# Fitting a minibinder to an ArsR-type protein

A phenylalanine sits among leucine, isoleucine and valine side chains on a helix of our target, a bacterial HTH arsR-type domain-containing protein. Charged residues border this greasy patch, and an 88-residue helical minibinder lies across it.

Target sequence: MTSPAVEALAETFRILGDPTRVRIIDVLASGELCVCDIAELVGMSESAVSHQLRLLRGMRLVRPRRSGRQVYYTLDDQHIIALFRQGLRHVLEERAGTRR

Starting binder: SLAELADAVYRDMTETVAAFDAGESVETLERLIRRANRSIDRLLRRMREEGASDEAYEYVRGMKAVFLLRMASRLADAERRERERRAQ

Computed backbone of the complex, before any changes:
């Protein structure tokens, strides 16, 4: 299951060098999820997912939300958009650069 | 210019998310989503007209898909909250 949205995120995060982060971003695109649901969807242990979520939170790409006994994660839309801007500038620089 | 269109896309997407964060009405959120969608489509059309690479074009299409998926999800939540308020 690969969509244009997943491919665009994968391209952006290839610069960051971690396809696992791309998969986690992809499953969060449709809504918030707890660690166990993310782990099941991406095929990773909960501890591995928790580690990745701490990294993504440090990068300000996800935000936690407590609900009862669970912690849910959602994308930080403003910072995701900022990441899109950086990628957009990068791909448009090809046009502004030297032509061959 | 493509740079000006790209700036408009960034501005429209940012304002849409800010409106969600501020708890604006469903009507306002729908309007802002449509505006952002139109600015992305203008950028895509101009990129095709100016011969942008397939890679650049597909990047913007992917950006559009992720943004709209996220906004649709958040809009559904906003609509549910409005129904709950009216039921009270």
């Amino acid at each position: 299951m690969t969509s244009p949205a997943v491919e665009a995120l994968a391209e952006t995060f290839r610069i960051l060098g971690d396809p696992t982060r791309v998969r986690i971003i992809d499953v969060l695109a449709s809504g918030e999820l707890c660690v166990c649901d993310i782990a099941e969807l991406v095929g990773m242990s909960e501890s591995a997912v928790s580690h990745q979520l701490r990294l993504l939170r440090g990068m300000r790409l996800v935000r936690p939300r407590r609900s009862g006994r669970q912690v849910y994660y959602t994308l930080d839309d403003q910072h995701i958009i900022a990441l899109f801007r950086q990628g957009l500038r990068h791909v448009l620089e090809e046009r502004a650069g030297t032509r061959r | 210019s493509l740079a000006e269109l790209a700036d408009a896309v960034y501005r429209d997407m940012t304002e849409t998310v800010a409106a969600f964060d501020a708890g604006e009405s469903v009507e306002t959120l729908e309007r802002l989503i449509r505006r952002a969608n139109r600015s992305i489509d203008r950028l895509l059309r101009r990129m095709r007209e100016e011969g942008a690479s397939d890679e650049a074009y597909e990047y913007v299409r992917g950006m559009k898909a992720v943004f709209l998926l996220r906004m649709a999800s958040r809009l559904a939540d906003a609509e549910r909250r409005e129904r709950e308020r009216r039921a009270q």

Every structure and effect here comes from comparing computed predictions, and none is measured. Each round mutates the template, meaning the best binder so far, and only an improvement replaces it.

## Round 1: serine 73 to proline

Relative to the template, serine 73 to proline makes the predicted interaction weaker. In the binder's third helix, Ser73 hydrogen-bonds to the backbone of target Ser30. Proline keeps no lasting contact, cannot donate that bond and may distort the helix. Binder Ala6 and Leu43 also lose touch with target Leu88.

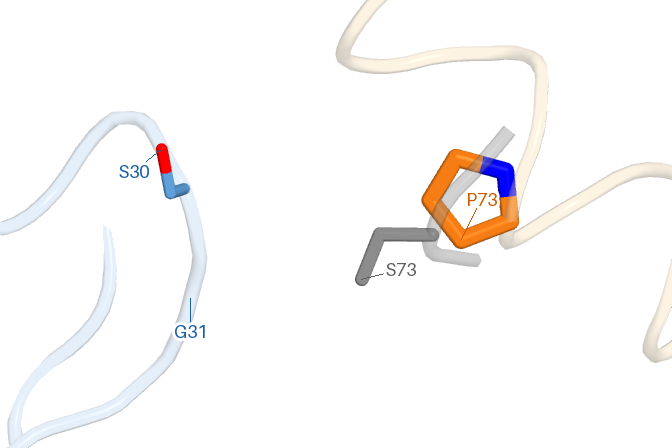
Serine 73 to proline, with the old side chain in gray, the new one in orange, and target Ser30 and Gly31 in blue. Throughout, dashed lines are the polar contacts of just the one model drawn; the description keeps to bonds found in a majority of the models.

## Round 2: tyrosine 10 to lysine

The tyrosine 10 to lysine variant is predicted to engage the target far less strongly than the template. Tyr10, in the binder's first helix, rests against target Ile81 and Arg85. With lysine, no reliable binding arrangement emerges, perhaps because the ring is gone and a positive charge faces the arginine.

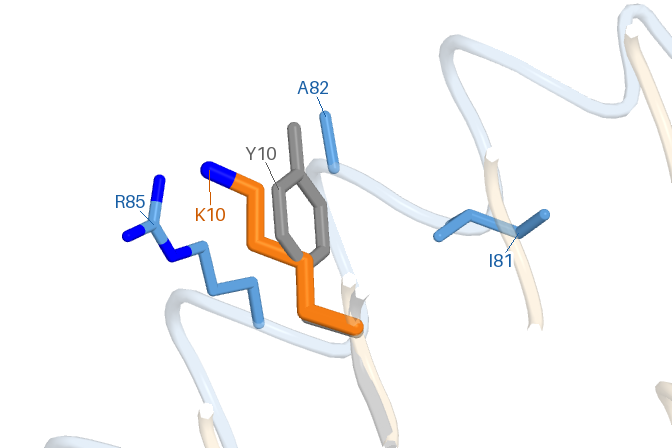
Tyrosine 10 to lysine, overlaid on the earlier pose beside target Ile81, Ala82 and Arg85.

## Round 3: glutamate 50 to leucine

Changing glutamate 50 to leucine leaves the modelled hold about the same, so glutamate stays. This position in the binder's second helix trades a salt bridge with target Arg95 for a backbone hydrogen bond to it, which may offset the loss.

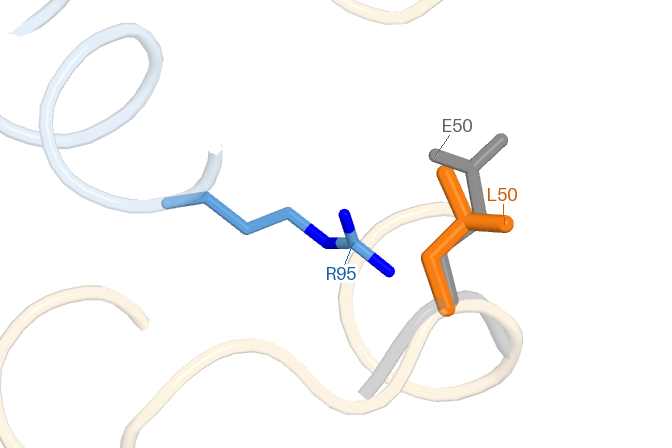
Glutamate 50 to leucine near target Arg95, with the old binder overlaid on the new pose.

## Round 4: tyrosine 59 to phenylalanine

Next to the template, the tyrosine 59 to phenylalanine variant is predicted to bind better, and it becomes the new template. In the binder's third helix, Tyr59 hydrogen-bonds to the backbone of target Phe84 and touches Gly87, Leu88 and Val91.

Phenylalanine gives up the bond, keeps the packing and adds target Leu9 and Thr12. This largely nonpolar pocket seems to suit a ring without a hydroxyl. Binder Arg70 also settles against target Asp77.

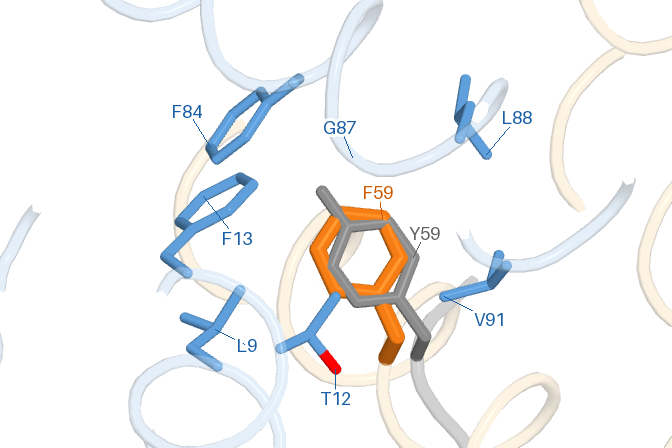
Tyrosine 59 to phenylalanine among target Leu9, Thr12, Phe13, Phe84, Gly87, Leu88 and Val91.

## Round 5: leucine 43 to histidine

With leucine 43 mutated to histidine, affinity is expected to fall sharply. Leu43, in the binder's second helix, only grazes target Leu88, yet the variant cannot be placed with confidence. So light a contact hardly explains this; leucine may instead support the binder's own fold.

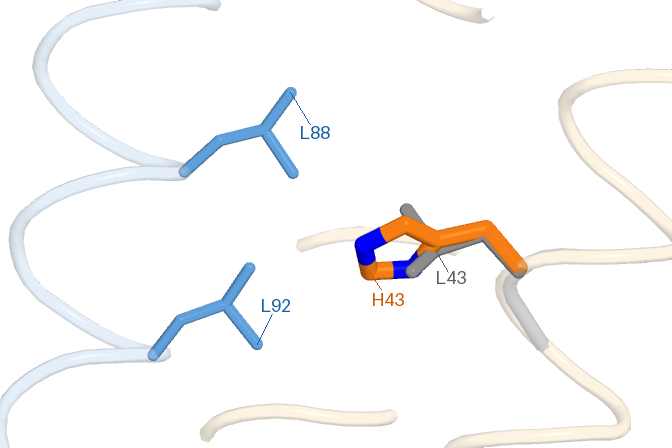
Leucine 43 to histidine, overlaid on the earlier pose near target Leu88 and Leu92.

## Round 6: alanine 56 to leucine

Modelling suggests that mutating alanine 56 to leucine costs much of the binder's affinity. Both side chains reach target Val91 from the third helix, but with leucine present, binder Phe59 loses its own contact with that valine. The extra bulk probably crowds the ring.

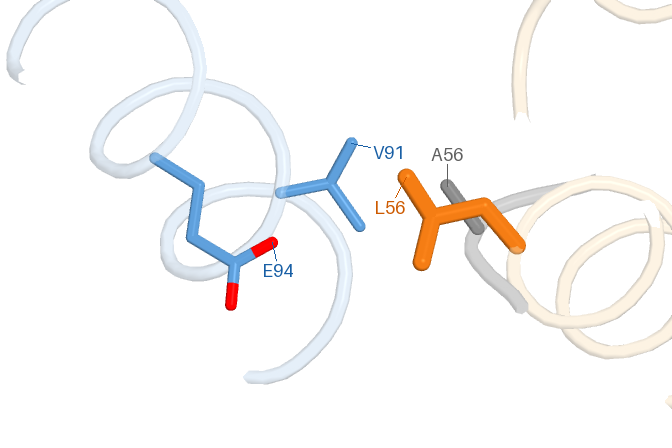
Alanine 56 to leucine beside target Val91 and Glu94.

## Round 7: valine 17 to isoleucine, serine 73 to aspartate

Together, valine 17 to isoleucine and serine 73 to aspartate make the computed interaction far weaker than the template's. In the first helix, isoleucine meets target Asp77, Gln78 and Ile81, just as valine does. Aspartate touches target Ser30 but lacks serine's bond to its backbone.

Binder Phe59 also shifts from target Val91 to Phe84, and binder Thr14 loses a backbone hydrogen bond with target Gln78. Neither mutation can be blamed alone.

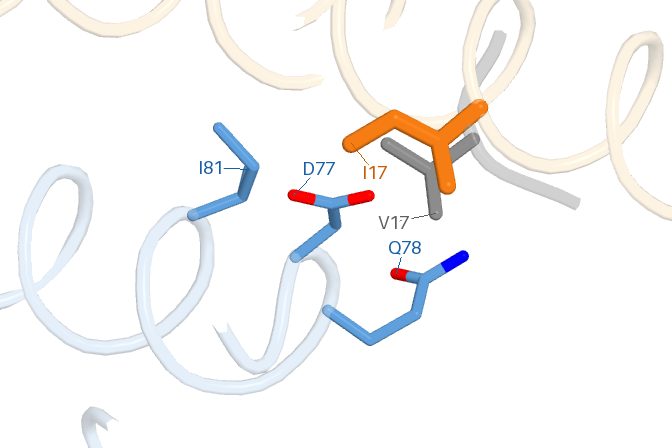
Valine 17 to isoleucine against target Asp77, Gln78 and Ile81.

## Round 8: glutamate 58 to isoleucine, methionine 71 to valine

The variant combining glutamate 58 to isoleucine and methionine 71 to valine is predicted to engage far less strongly than the template. In the binder's third helix, Glu58 skims target Pro4 and Ala8, while Met71 brushes target Asp77. The variant has no dependable pose, which these faint contacts do not explain. Both replacements branch near the backbone and might destabilize the helix.

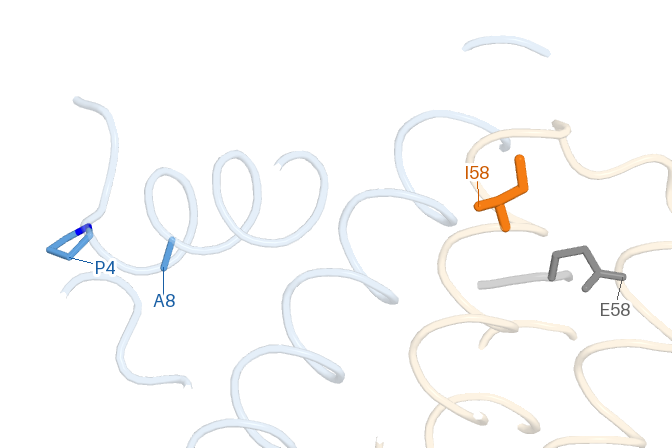
Glutamate 58 to isoleucine near target Pro4 and Ala8.

## Round 9: phenylalanine 59 to leucine

Changing phenylalanine 59 to leucine makes the modelled hold much looser. Leucine keeps target Leu9 and finds Phe13, but lets go of Thr12, Gly87, Leu88 and Val91. Contacts farther along the binder's helix rearrange too. Apparently it takes a ring to span the target helices on either side of this pocket.

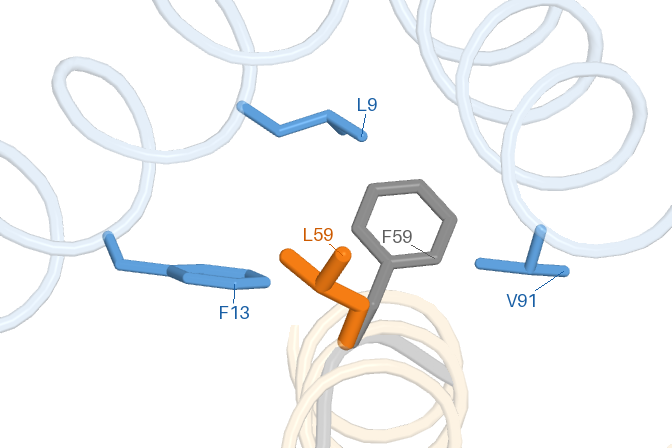
Phenylalanine 59 to leucine near target Leu9, Phe13 and Val91, with the old binder overlaid on the new pose.

## Round 10: tyrosine 10 to aspartate

Compared with the template, the tyrosine 10 to aspartate variant is predicted to bind worse. Aspartate forms a salt bridge with target Arg85 but no longer covers Ile81. Taken with the lysine result, this suggests that a complementary charge is better tolerated than a like one, though neither replaces the ring's packing.

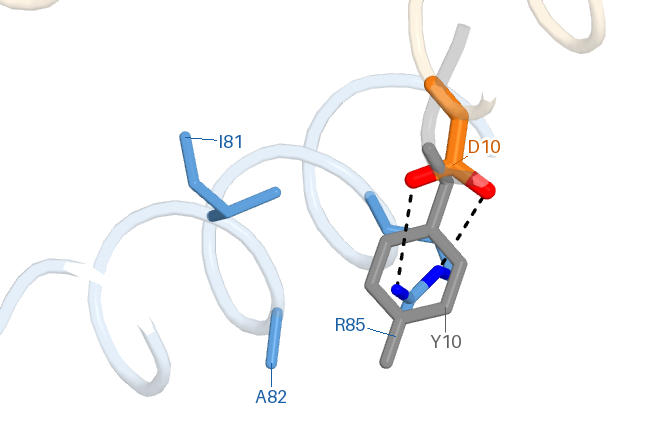
Tyrosine 10 to aspartate beside target Ile81, Ala82 and Arg85.

## Round 11: aspartate 7 to glutamate, methionine 47 to isoleucine

With aspartate 7 mutated to glutamate and methionine 47 to isoleucine, affinity is expected to decrease. In the first helix, the longer glutamate turns a glancing contact with target Arg85 into a salt bridge. In the second, isoleucine loses methionine's light touch on target Leu92. Binder Arg70 also swaps its hydrogen bond from target Thr74 to the Ala29 backbone. The mutations' effects cannot be separated.

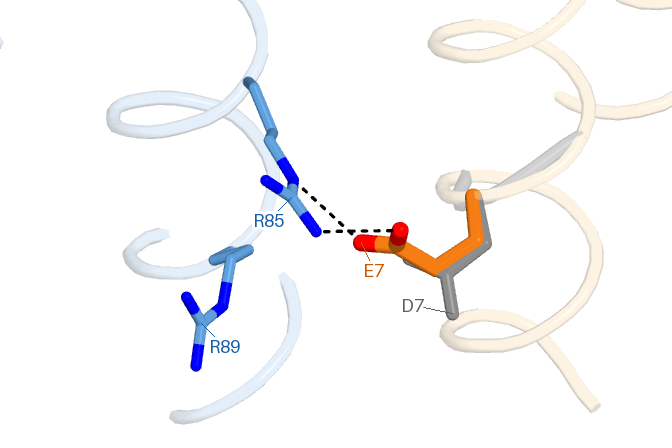
Aspartate 7 to glutamate near target Arg85 and Arg89, with the old binder overlaid on the new pose.

## Round 12: glutamate 50 to phenylalanine

Modelling suggests that mutating glutamate 50 to phenylalanine lowers affinity. In this template, glutamate has a salt bridge with target Arg95 and a backbone hydrogen bond to Arg99; phenylalanine makes only a backbone bond to Arg95. Since leucine loses the bridge harmlessly in the starting design, the ring's bulk or the changed template may matter.

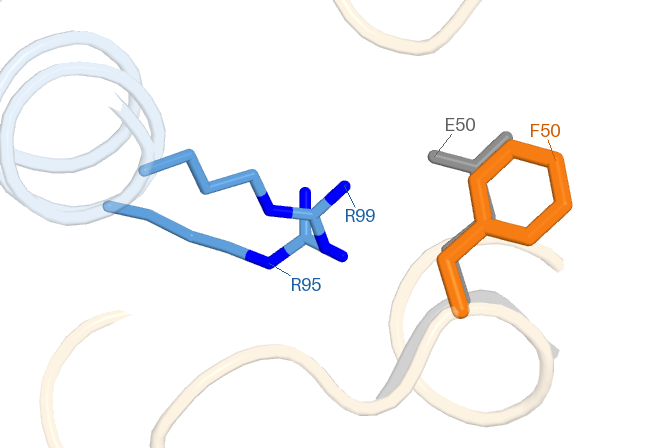
Glutamate 50 to phenylalanine beside target Arg95 and Arg99.

## Round 13: leucine 43 to tryptophan

Relative to the template, leucine 43 to tryptophan makes the predicted interaction far weaker. Where leucine lightly meets target Leu88, tryptophan leaves the binder's placement uncertain, as histidine does. Both results hint at a space shaped for an aliphatic side chain and unsuited to these rings.

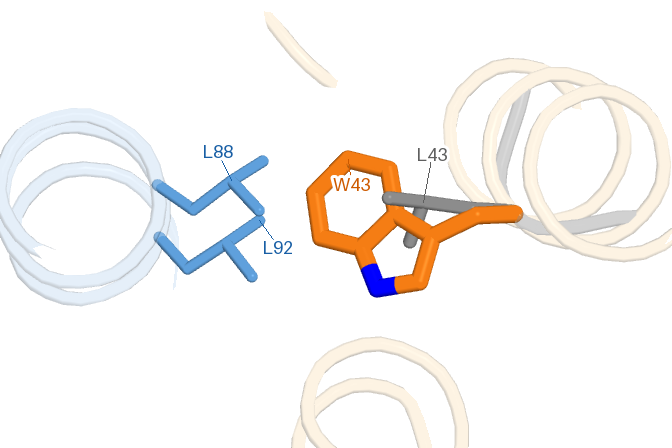
Leucine 43 to tryptophan, overlaid on the earlier pose near target Leu88 and Leu92.

## Round 14: glycine 62 to tryptophan

The glycine 62 to tryptophan variant is predicted to engage the target more strongly, and it takes over as the template. Lacking a side chain, Gly62 in the binder's third helix scarcely reaches target Met1, Ala5 and Leu9. Tryptophan nestles against target Leu9, Val22, Ile25 and Phe84 and hydrogen-bonds to Asp26.

It appears to fill a vacant greasy hollow while offering its ring NH to an acidic neighbor. The gain comes despite some losses, including binder Phe59's contact with target Thr12.

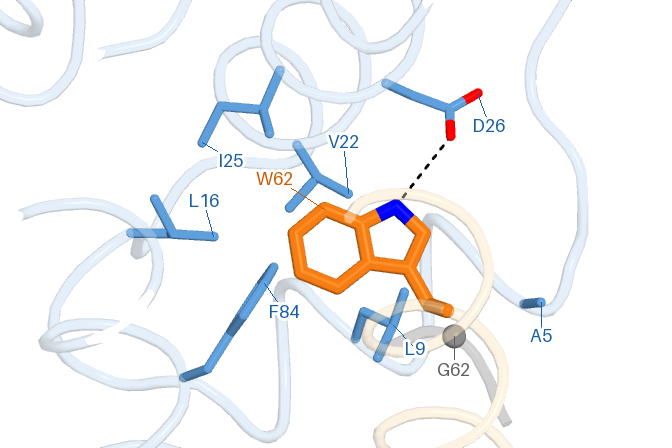
Glycine 62 to tryptophan among target Ala5, Leu9, Leu16, Val22, Ile25, Asp26 and Phe84.

## Round 15: arginine 61 to glutamate, leucine 69 to valine

Changing arginine 61 to glutamate and leucine 69 to valine tightens the modelled hold, and both third-helix mutations join the template. Position 61 has no persistent target contact before or after. Valine keeps leucine's contact with target Ala29 and adds Ser30, whose backbone gains a hydrogen bond from binder Ser73.

The shorter side chain may let the helix sit closer, but the charge reversal could also contribute, so the credit belongs to the pair.

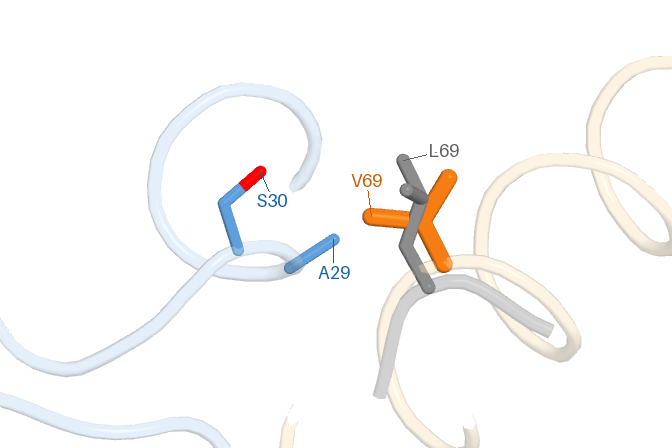
Leucine 69 to valine against target Ala29 and Ser30.

## Round 16: aspartate 21 to leucine

Next to the template, the aspartate 21 to leucine variant is predicted to bind worse. Aspartate, in the first helix, only brushes target Gln78. Leucine leans against it, while binder Val17 loses that contact. This may merely exchange one partner for another, and with binder Trp62 and Arg70 gaining contacts, the decline has no clear explanation.

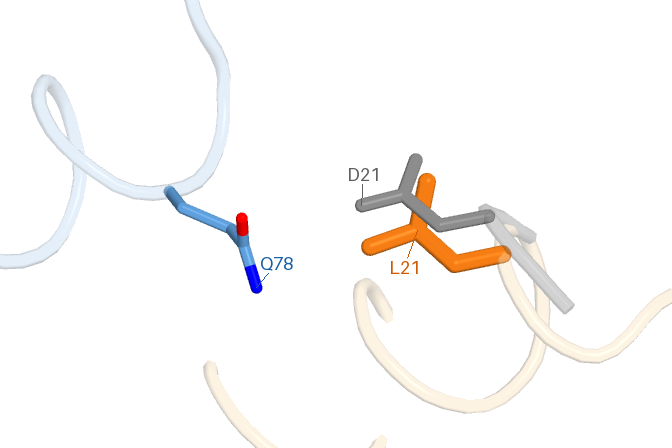
Aspartate 21 to leucine beside target Gln78.

## Round 17: alanine 6 to phenylalanine

With alanine 6 mutated to phenylalanine, affinity is expected to drop. From the first helix, alanine touches target Leu88, and phenylalanine extends this to Arg85 and Leu92. The added contacts do not account for the result, though the ring may fit awkwardly.

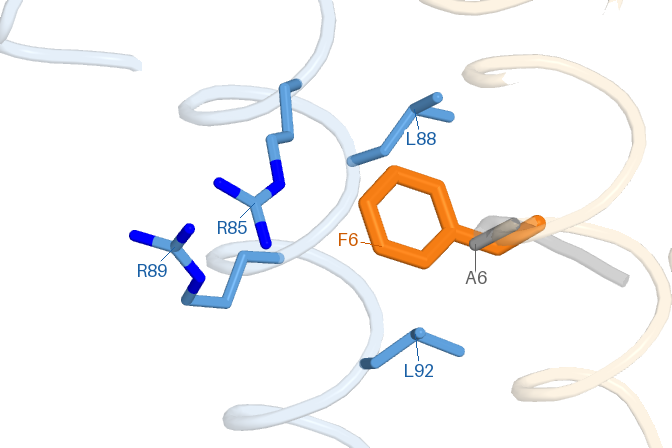
Alanine 6 to phenylalanine near target Arg85, Leu88, Arg89 and Leu92.

## Round 18: valine 66 to arginine, phenylalanine 67 to histidine

Modelling suggests that, with valine 66 mutated to arginine and phenylalanine 67 to histidine, the binder loses affinity. In the third helix, arginine trades valine's packing against target Ile25 and Phe84 for a salt bridge with Asp26. Histidine keeps a faint contact with target Ile81 but not Phe84.

Binder Phe59 also parts from target Phe84, binder Trp62 from target Ile25, and binder Glu50 loses its bridge to target Arg95. Disturbed nonpolar packing is a plausible cause, though either mutation could be responsible.

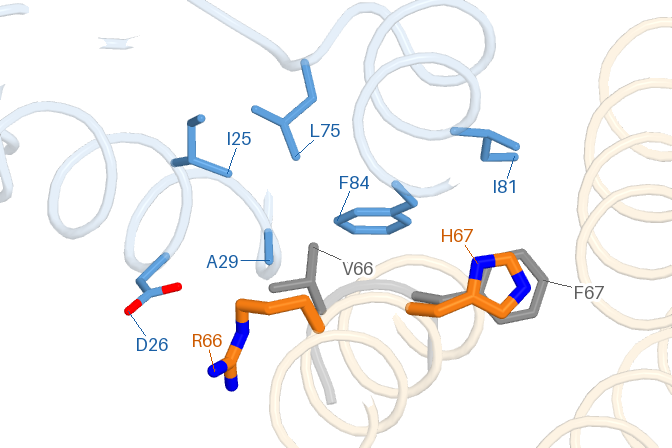
Valine 66 to arginine and phenylalanine 67 to histidine among target Ile25, Asp26, Ala29, Leu75, Ile81 and Phe84.

## What this target wants

The best design comes from round 15 and is predicted to bind far better than the start, with a confidently modelled interface. It carries tyrosine 59 to phenylalanine, arginine 61 to glutamate, glycine 62 to tryptophan and leucine 69 to valine.

Final binder: SLAELADAVYRDMTETVAAFDAGESVETLERLIRRANRSIDRLLRRMREEGASDEAYEFVEWMKAVFLVRMASRLADAERRERERRAQ

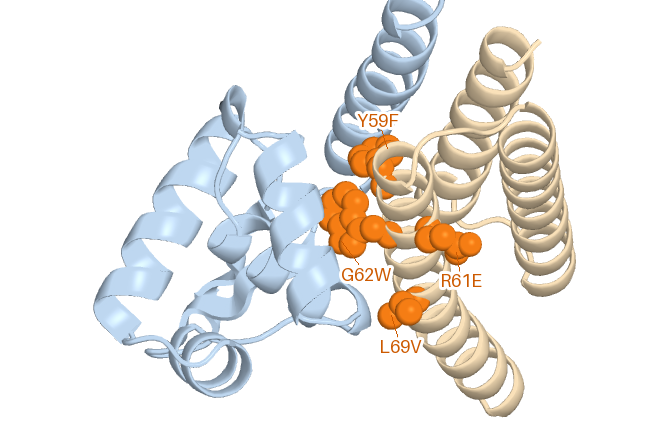
The final complex, with the target in pale blue, the binder in pale orange and side chains that differ from the start as orange spheres.

The predictions favor nonpolar packing around target Phe84. On the binder, that means a plain aromatic ring at 59 spanning target Leu9 and Val91, and tryptophan at 62 reaching target Ile25 and Asp26, with the binder's Met13, Met63 and Val66 alongside. They also favor tyrosine at 10 over target Ile81 and Arg85, small side chains at 6 and 56, leucine at 43, and the pairing of Glu61 with Val69.

Polar contacts line the edges: binder Ser73 bonds to the backbone of target Ser30, binder Arg70 and Arg74 pair with target Asp77, and binder Glu50 pairs with target Arg95, though that bridge appears dispensable.

The predictions argue against proline at binder position 73, rings at 6, 43 or 50, extra bulk at 56, and giving up well-fitted nonpolar packing to gain a salt bridge.